# Shaping a minibinder for UPF0125 protein CR105_07535

A phenylalanine in a loop, closely followed by two lysines, marks the binding site on our target, UPF0125 protein CR105_07535. Its partner is a helical minibinder of 73 residues.

Target sequence: MADMLPVAVCYATPTMELLREFEVAPGTTIGEALTQSGVLDELGIGIDSCPVGIFAKKKPLDTVLRAQDRIEIYRPLVADPKDSRRRRAVKKQG

Starting binder: SDYEEEMEDILEFQGLGKYKKEAKAVMKEMRKLSKKMSEDELFKLASKKLPLQLIANLAVVEFLDDYIDYILN

Here is the predicted structure of the unmutated complex.
């Protein structure tokens, strides 16, 4: 039997959540999983329209998935991330 | 702390103000555990403990990178 990897995709807004669990073949990337799962069509978004990641870390779409990975689709910012720019600059002052 | 205030400001601006107390509780747990956890373990803890509404918000995810770096150093 082929060993499939259990993975998930999640997305949310203030008013809705999406969590899809499914299996992928070993070697499947984030981009391939997003395409195969149909989640992008469900959300009405293009594959390049939102950053993605795994466990709160941004990842490129060609990242190879591991078992139990949860792909996170990050919502585009309503406002420029630079609303927090002052606070991010505090880190760089150190 | 300054980081807790920054999280509150982010959540309020993003329409997620109802999560302020829960987010601060998770931040305090992360700080308490930072002496026992690696960077990757802290990211995973945050991802699993915070509501999906926060994790799906790019401003929150970018904030977490700064916060985890702070509590580890």
């Amino acid at each position: 039997m082929a060993d499939m990897l259990p993975v998930a995709v999640c997305y949310a807004t203030p008013t809705m959540e999406l969590l899809r669990e499914f299996e992928v073949a070993p070697g499947t990337t984030i981009g391939e999983a997003l395409t195969q799962s149909g989640v992008l069509d469900e959300l009405g978004i293009g594959i390049d329209s939102c950053p993605v990641g795994i466990f709160a870390k941004k990842k490129p779409l060609d990242t190879v998935l591991r078992a139990q990975d949860r792909i996170e689709i990050y919502r585009p910012l309503v406002a420029d991330p630079k609303d927090s720019r002052r606070r991010r600059a505090v880190k760089k002052q150190g | 702390s300054d980081y807790e205030e920054e999280m509150e400001d982010i959540l309020e601006f993003q329409g997620l103000g109802k999560y302020k107390k829960e987010a601060k509780a998770v931040m305090k747990e992360m700080r308490k555990l930072s002496k026992k956890m690696s960077e990757d373990e802290l990211f995973k803890l945050a991802s699993k403990k915070l509501p999906l509404q926060l994790i799906a918000n790019l401003a929150v995810v970018e904030f977490l990178d700064d916060y985890i770096d702070y509590i580890l150093n």

Every structure and binding effect here is computed, not measured. Each mutant is compared with the parent, the best design so far, and all swaps are in the binder.

## Helix 4 and the target's strands

Binder L52 rests against target C10 and E17. After L52I, does predicted binding go down?

Result: No, it stays level, and the parent is kept. Isoleucine touches only C10, which apparently suffices.

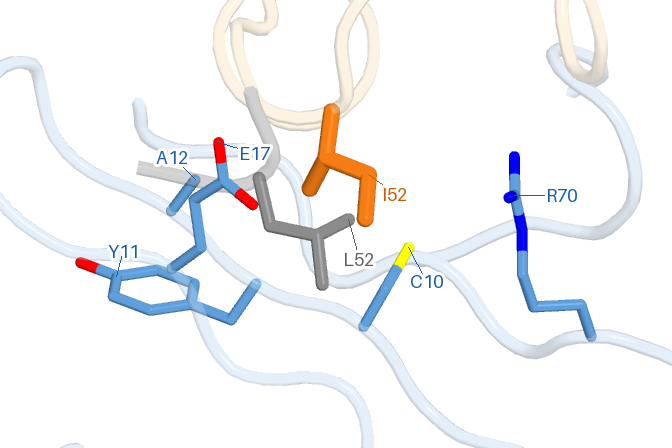
L52I beside target C10 and E17, with the old side chain gray, the new one orange and target residues blue. These views use one predicted model apiece and draw its polar contacts as dashes; a bond that most other predictions lack is treated as absent in the text.

Binder I55 leans on target E72, and binder D66 forms a salt bridge with target K91. Were the binder to carry I55H+D66E, how would it fare?

Result: Likely far worse than the parent. Histidine hydrogen-bonds to target R70 and E72, but binder S47 loses hydrogen bonds to both. The salt bridge disappears and the binder shifts. Competition for polar partners may contribute, though neither swap is tested alone.

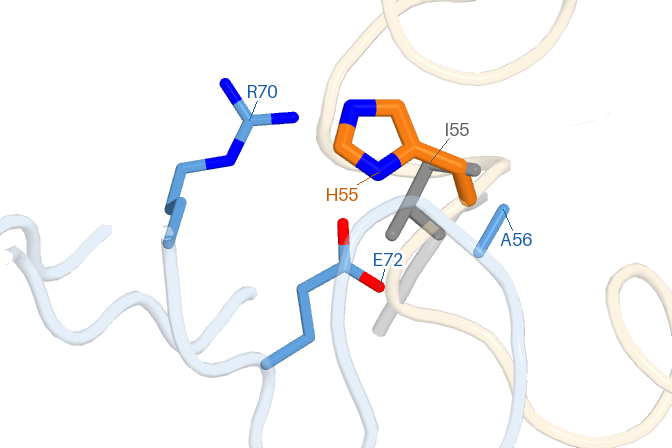
I55H near target R70 and E72.

## The lysine loop and neighboring surfaces

Binder F43 lies against target A56 and K57. True or false: F43H would impair recognition?

Result: False; predicted recognition improves, and this mutant becomes the parent. Histidine still touches K57 and adds a hydrogen bond to the A56 backbone. That bond, impossible for a phenylalanine ring, probably explains the gain.

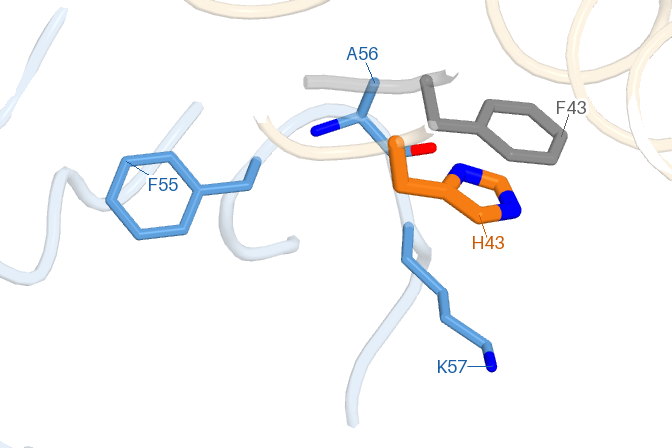
F43H beside target F55, A56 and K57.

Binder L16 touches target P14, and binder L52 touches target C10. What is the verdict on L16D+L52I?

Result: Unfavorable, with weaker predicted binding. Isoleucine keeps its contact, while aspartate leaves P14 and only grazes target R75. Since L52I was neutral earlier, losing the nonpolar contact at binder position 16 is the likelier cause.

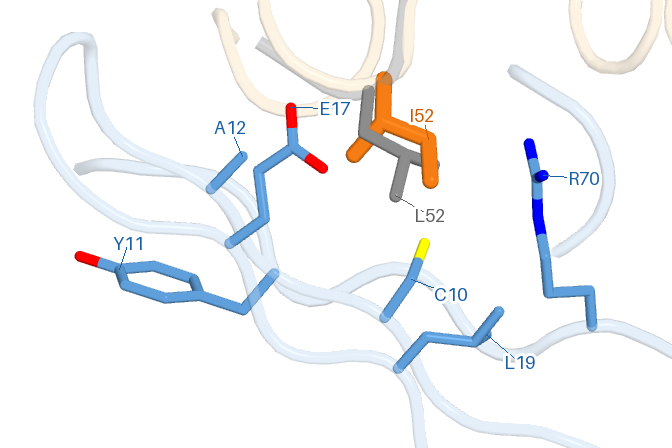
L52I near target C10, A12 and E17.

Binder I55 meets target E72, while binder L58 nestles among target P51, K58, Y74, P76 and L77, its backbone hydrogen-bonded to that of R75. Is I55R+L58F expected to enhance or reduce affinity?

Result: It is expected to reduce it greatly. The binder cannot be placed reliably, so no contacts explain the loss. Larger side chains might crowd the interface.

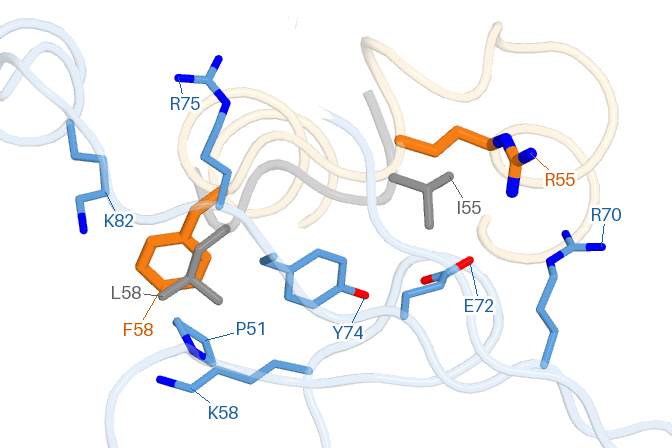
I55R+L58F with target P51, R70, E72 and Y74.

Binder K44 lies along target F55, and binder L52 against target C10. After K44R+L52N, does predicted binding drop?

Result: Yes, it drops. Arginine stays on F55, while asparagine trades C10 for a hydrogen bond to target E17. That bond may not repay the lost nonpolar contact, although either swap could be responsible.

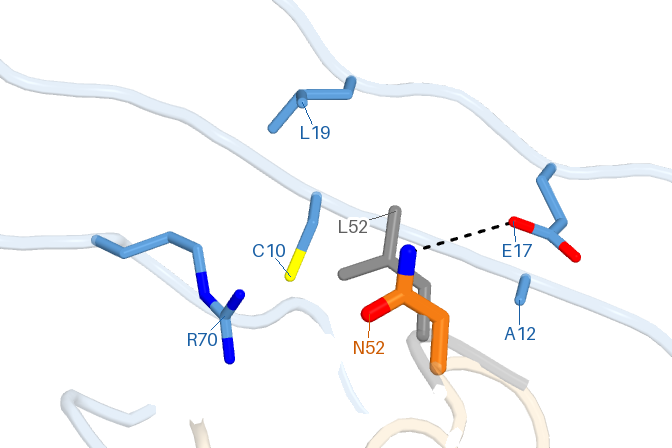
L52N near target C10 and E17.

## Helix 1 and the target's tail

Neither binder E6 nor A23 touches the target consistently. How would E6Y+A23M fare against the parent?

Result: Likely better, and both swaps carry forward. Tyrosine reaches target V90, while methionine makes no lasting contact. The ring may add nonpolar packing, or methionine may help the binder's own fold; their effects cannot be separated.

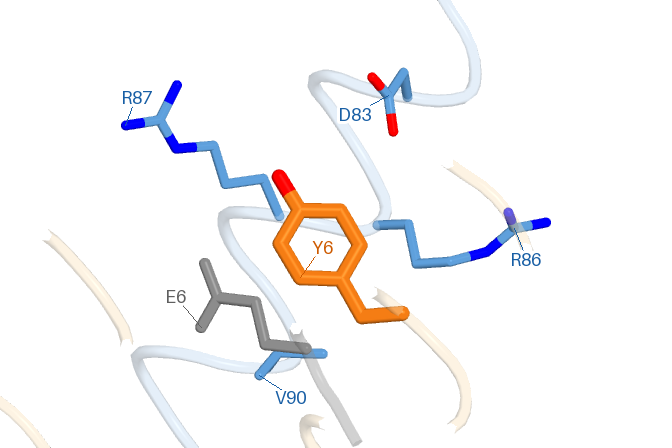
E6Y near target R87 and V90.

Binder F13 sits against target D80. Is it true that F13Y would impair recognition?

Result: No, predicted recognition holds steady, and the parent stays. Tyrosine touches the same residue, its hydroxyl apparently adding little.

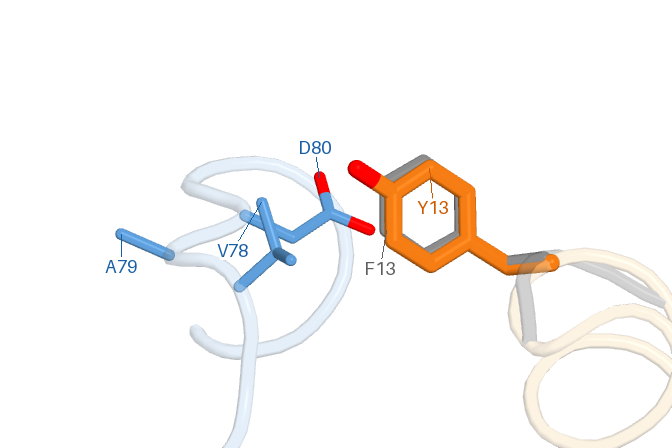
F13Y beside target V78, A79 and D80.

## Where helices 4 and 5 meet the target

Binder L58 contacts target P51, K58, Y74 and L77, and binder E62 pairs with the charge of target K58. What is the verdict on L58A+E62A?

Result: Indifferent, with no real predicted change, so the parent remains. The salt bridge goes, but binder A58 touches target P76 and L77 and keeps the backbone bond to R75. Neither leucine's bulk nor that bridge seems essential.

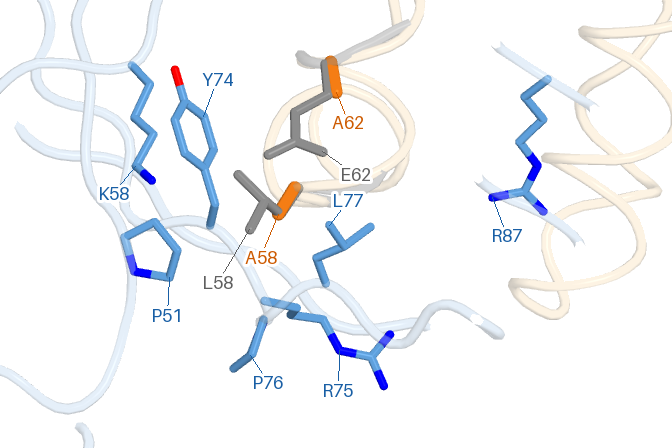
L58A+E62A with target K58, R75, P76 and L77.

Binder Q53 hydrogen-bonds to the backbone of target T13. Binder A56 touches target Y11 and A12 and shares a backbone bond with R75. Should Q53F+A56W enhance or reduce affinity?

Result: A large reduction is expected. Both rings touch target T13 and P14, and tryptophan also reaches Y74. However, the T13 hydrogen bond is lost, as is the backbone bond between binder L58 and target R75. The added bulk plausibly disturbs a close fit.

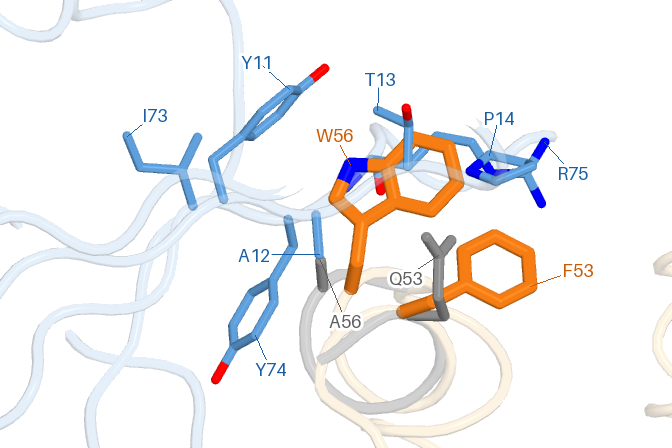
Q53F+A56W near target T13, P14, Y74 and R75.

Binder D66 has no lasting target partner in this parent. Does predicted binding fall after D66T?

Result: No, it stays level, and the swap is dropped. Threonine finds no partner either, suggesting this position contributes little here.

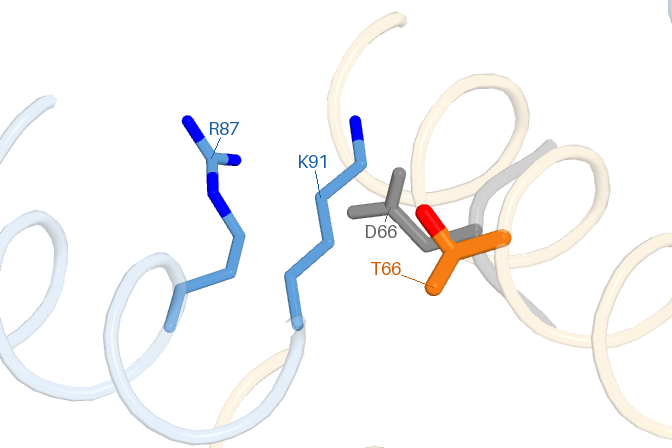
D66T with target R87 and K91.

Binder L52 touches target C10 and E17, and binder Q53 bonds to the target's T13 backbone. Were the binder to carry L52M+Q53Y, how would it compare?

Result: Likely worse than the parent. Methionine adds target A12, and tyrosine covers A12, T13 and P14. Yet the hydrogen bond vanishes and binder A56 leaves target Y11, losses that may outweigh the extra packing.

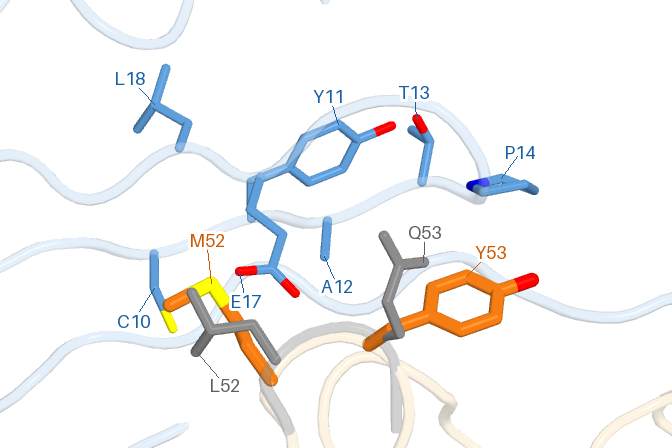
L52M+Q53Y near target C10, A12, T13 and P14.

## Around the target's phenylalanine and lysines

Binder K44 rests on target F55, while binder Y70 has no regular contact. True or false: K44E+Y70F would impair recognition?

Result: False; predicted recognition is steady, and the parent is retained. Glutamate still lies on F55, and the new phenylalanine touches target G94. Packing at binder position 44 seems to tolerate either charge.

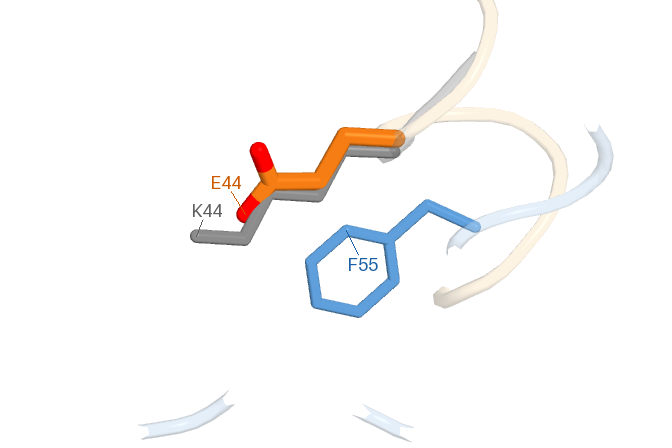
K44E beside target F55.

Binder E62 forms a salt bridge with target K58, while binder D65 lacks a consistent partner. What is the verdict on E62N+D65E?

Result: Favorable, with stronger predicted binding, making this the new parent. Asparagine hydrogen-bonds to K58. Binder E65 touches target K57 and K58, engaging both the charge and the backbone of K58. Glutamate's extra carbon may supply the reach, though the gain belongs to the pair.

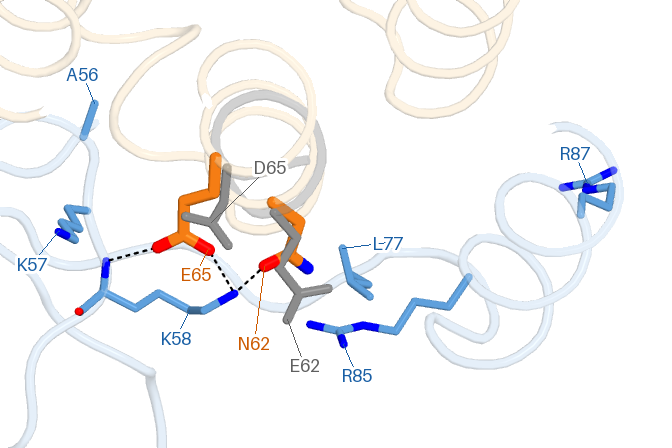
E62N+D65E near target K57 and K58.

Binder Q14 touches target V78, and binder L58 sits among target P51, K58, Y74, P76 and L77. Is Q14Y+L58D expected to raise or lower affinity?

Result: It is expected to lower it. Tyrosine merely brushes target L77. Aspartate leaves P51 and Y74 and forms a salt bridge with K58, while binder E65 loses its own. The acids may compete for one lysine, but Q14Y could also contribute.

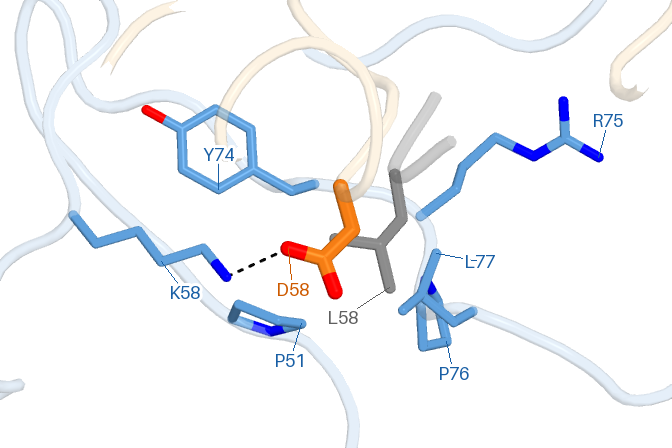
L58D with target P51, K58 and Y74.

Binder Y6 now lacks a steady contact, while binder H43 touches target A56 and K57 and bonds to the A56 backbone. After Y6D+H43L, does predicted binding go down?

Result: Yes, sharply. Aspartate finds no stable partner, and leucine keeps the packing without the hydrogen bond. Binder E39 and E65 also lose contacts with the target's lysines. This fits histidine anchoring the loop, without excluding an effect of Y6D.

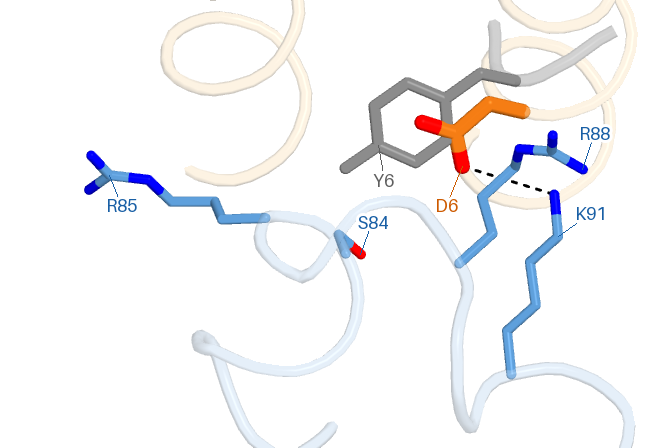
Y6D near target R85, R88 and K91.

## What this target wants

The best design carries E6Y+A23M+F43H+E62N+D65E and is predicted to bind far better than the start, with a confidently modelled interface.

Final binder: SDYEEYMEDILEFQGLGKYKKEMKAVMKEMRKLSKKMSEDELHKLASKKLPLQLIANLAVVNFLEDYIDYILN

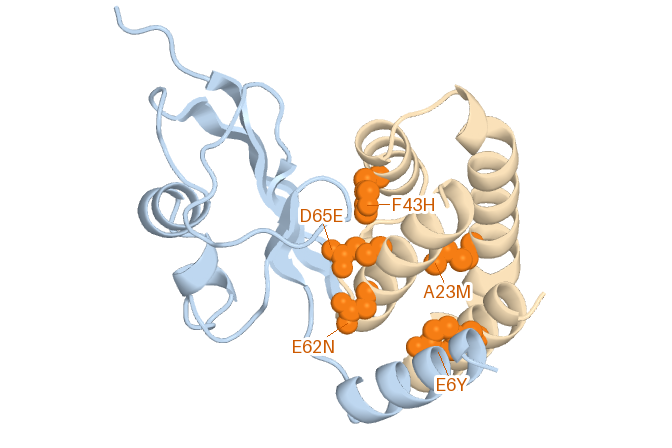
The final complex, with the target pale blue, the binder pale orange and side chains that differ from the start as orange spheres.

The predictions favor polar partners for the target's A56–K58 loop. Histidine at binder position 43 has the clearest support, followed by N62 and E65 together, while binder E39 and D40 pair with target K57. The Y6 and M23 pair also helps, for reasons the contacts leave unclear.

Along the target's strands, the predictions favor keeping binder S47 bonded to target R70 and E72. They also favor leucine or isoleucine at binder position 52, glutamine at 53, isoleucine at 55 and a small alanine at 56. Position 58 accepts leucine or alanine, and the backbones of both 56 and 58 bond to target R75.

Mutants with aromatic rings at binder positions 53 and 56, histidine or arginine at 55, phenylalanine or aspartate at 58, asparagine at 52, leucine at 43 or aspartate at 16 all fare worse in the models. These warnings come from paired swaps, but they suggest avoiding new contacts that cost existing hydrogen bonds or nonpolar packing.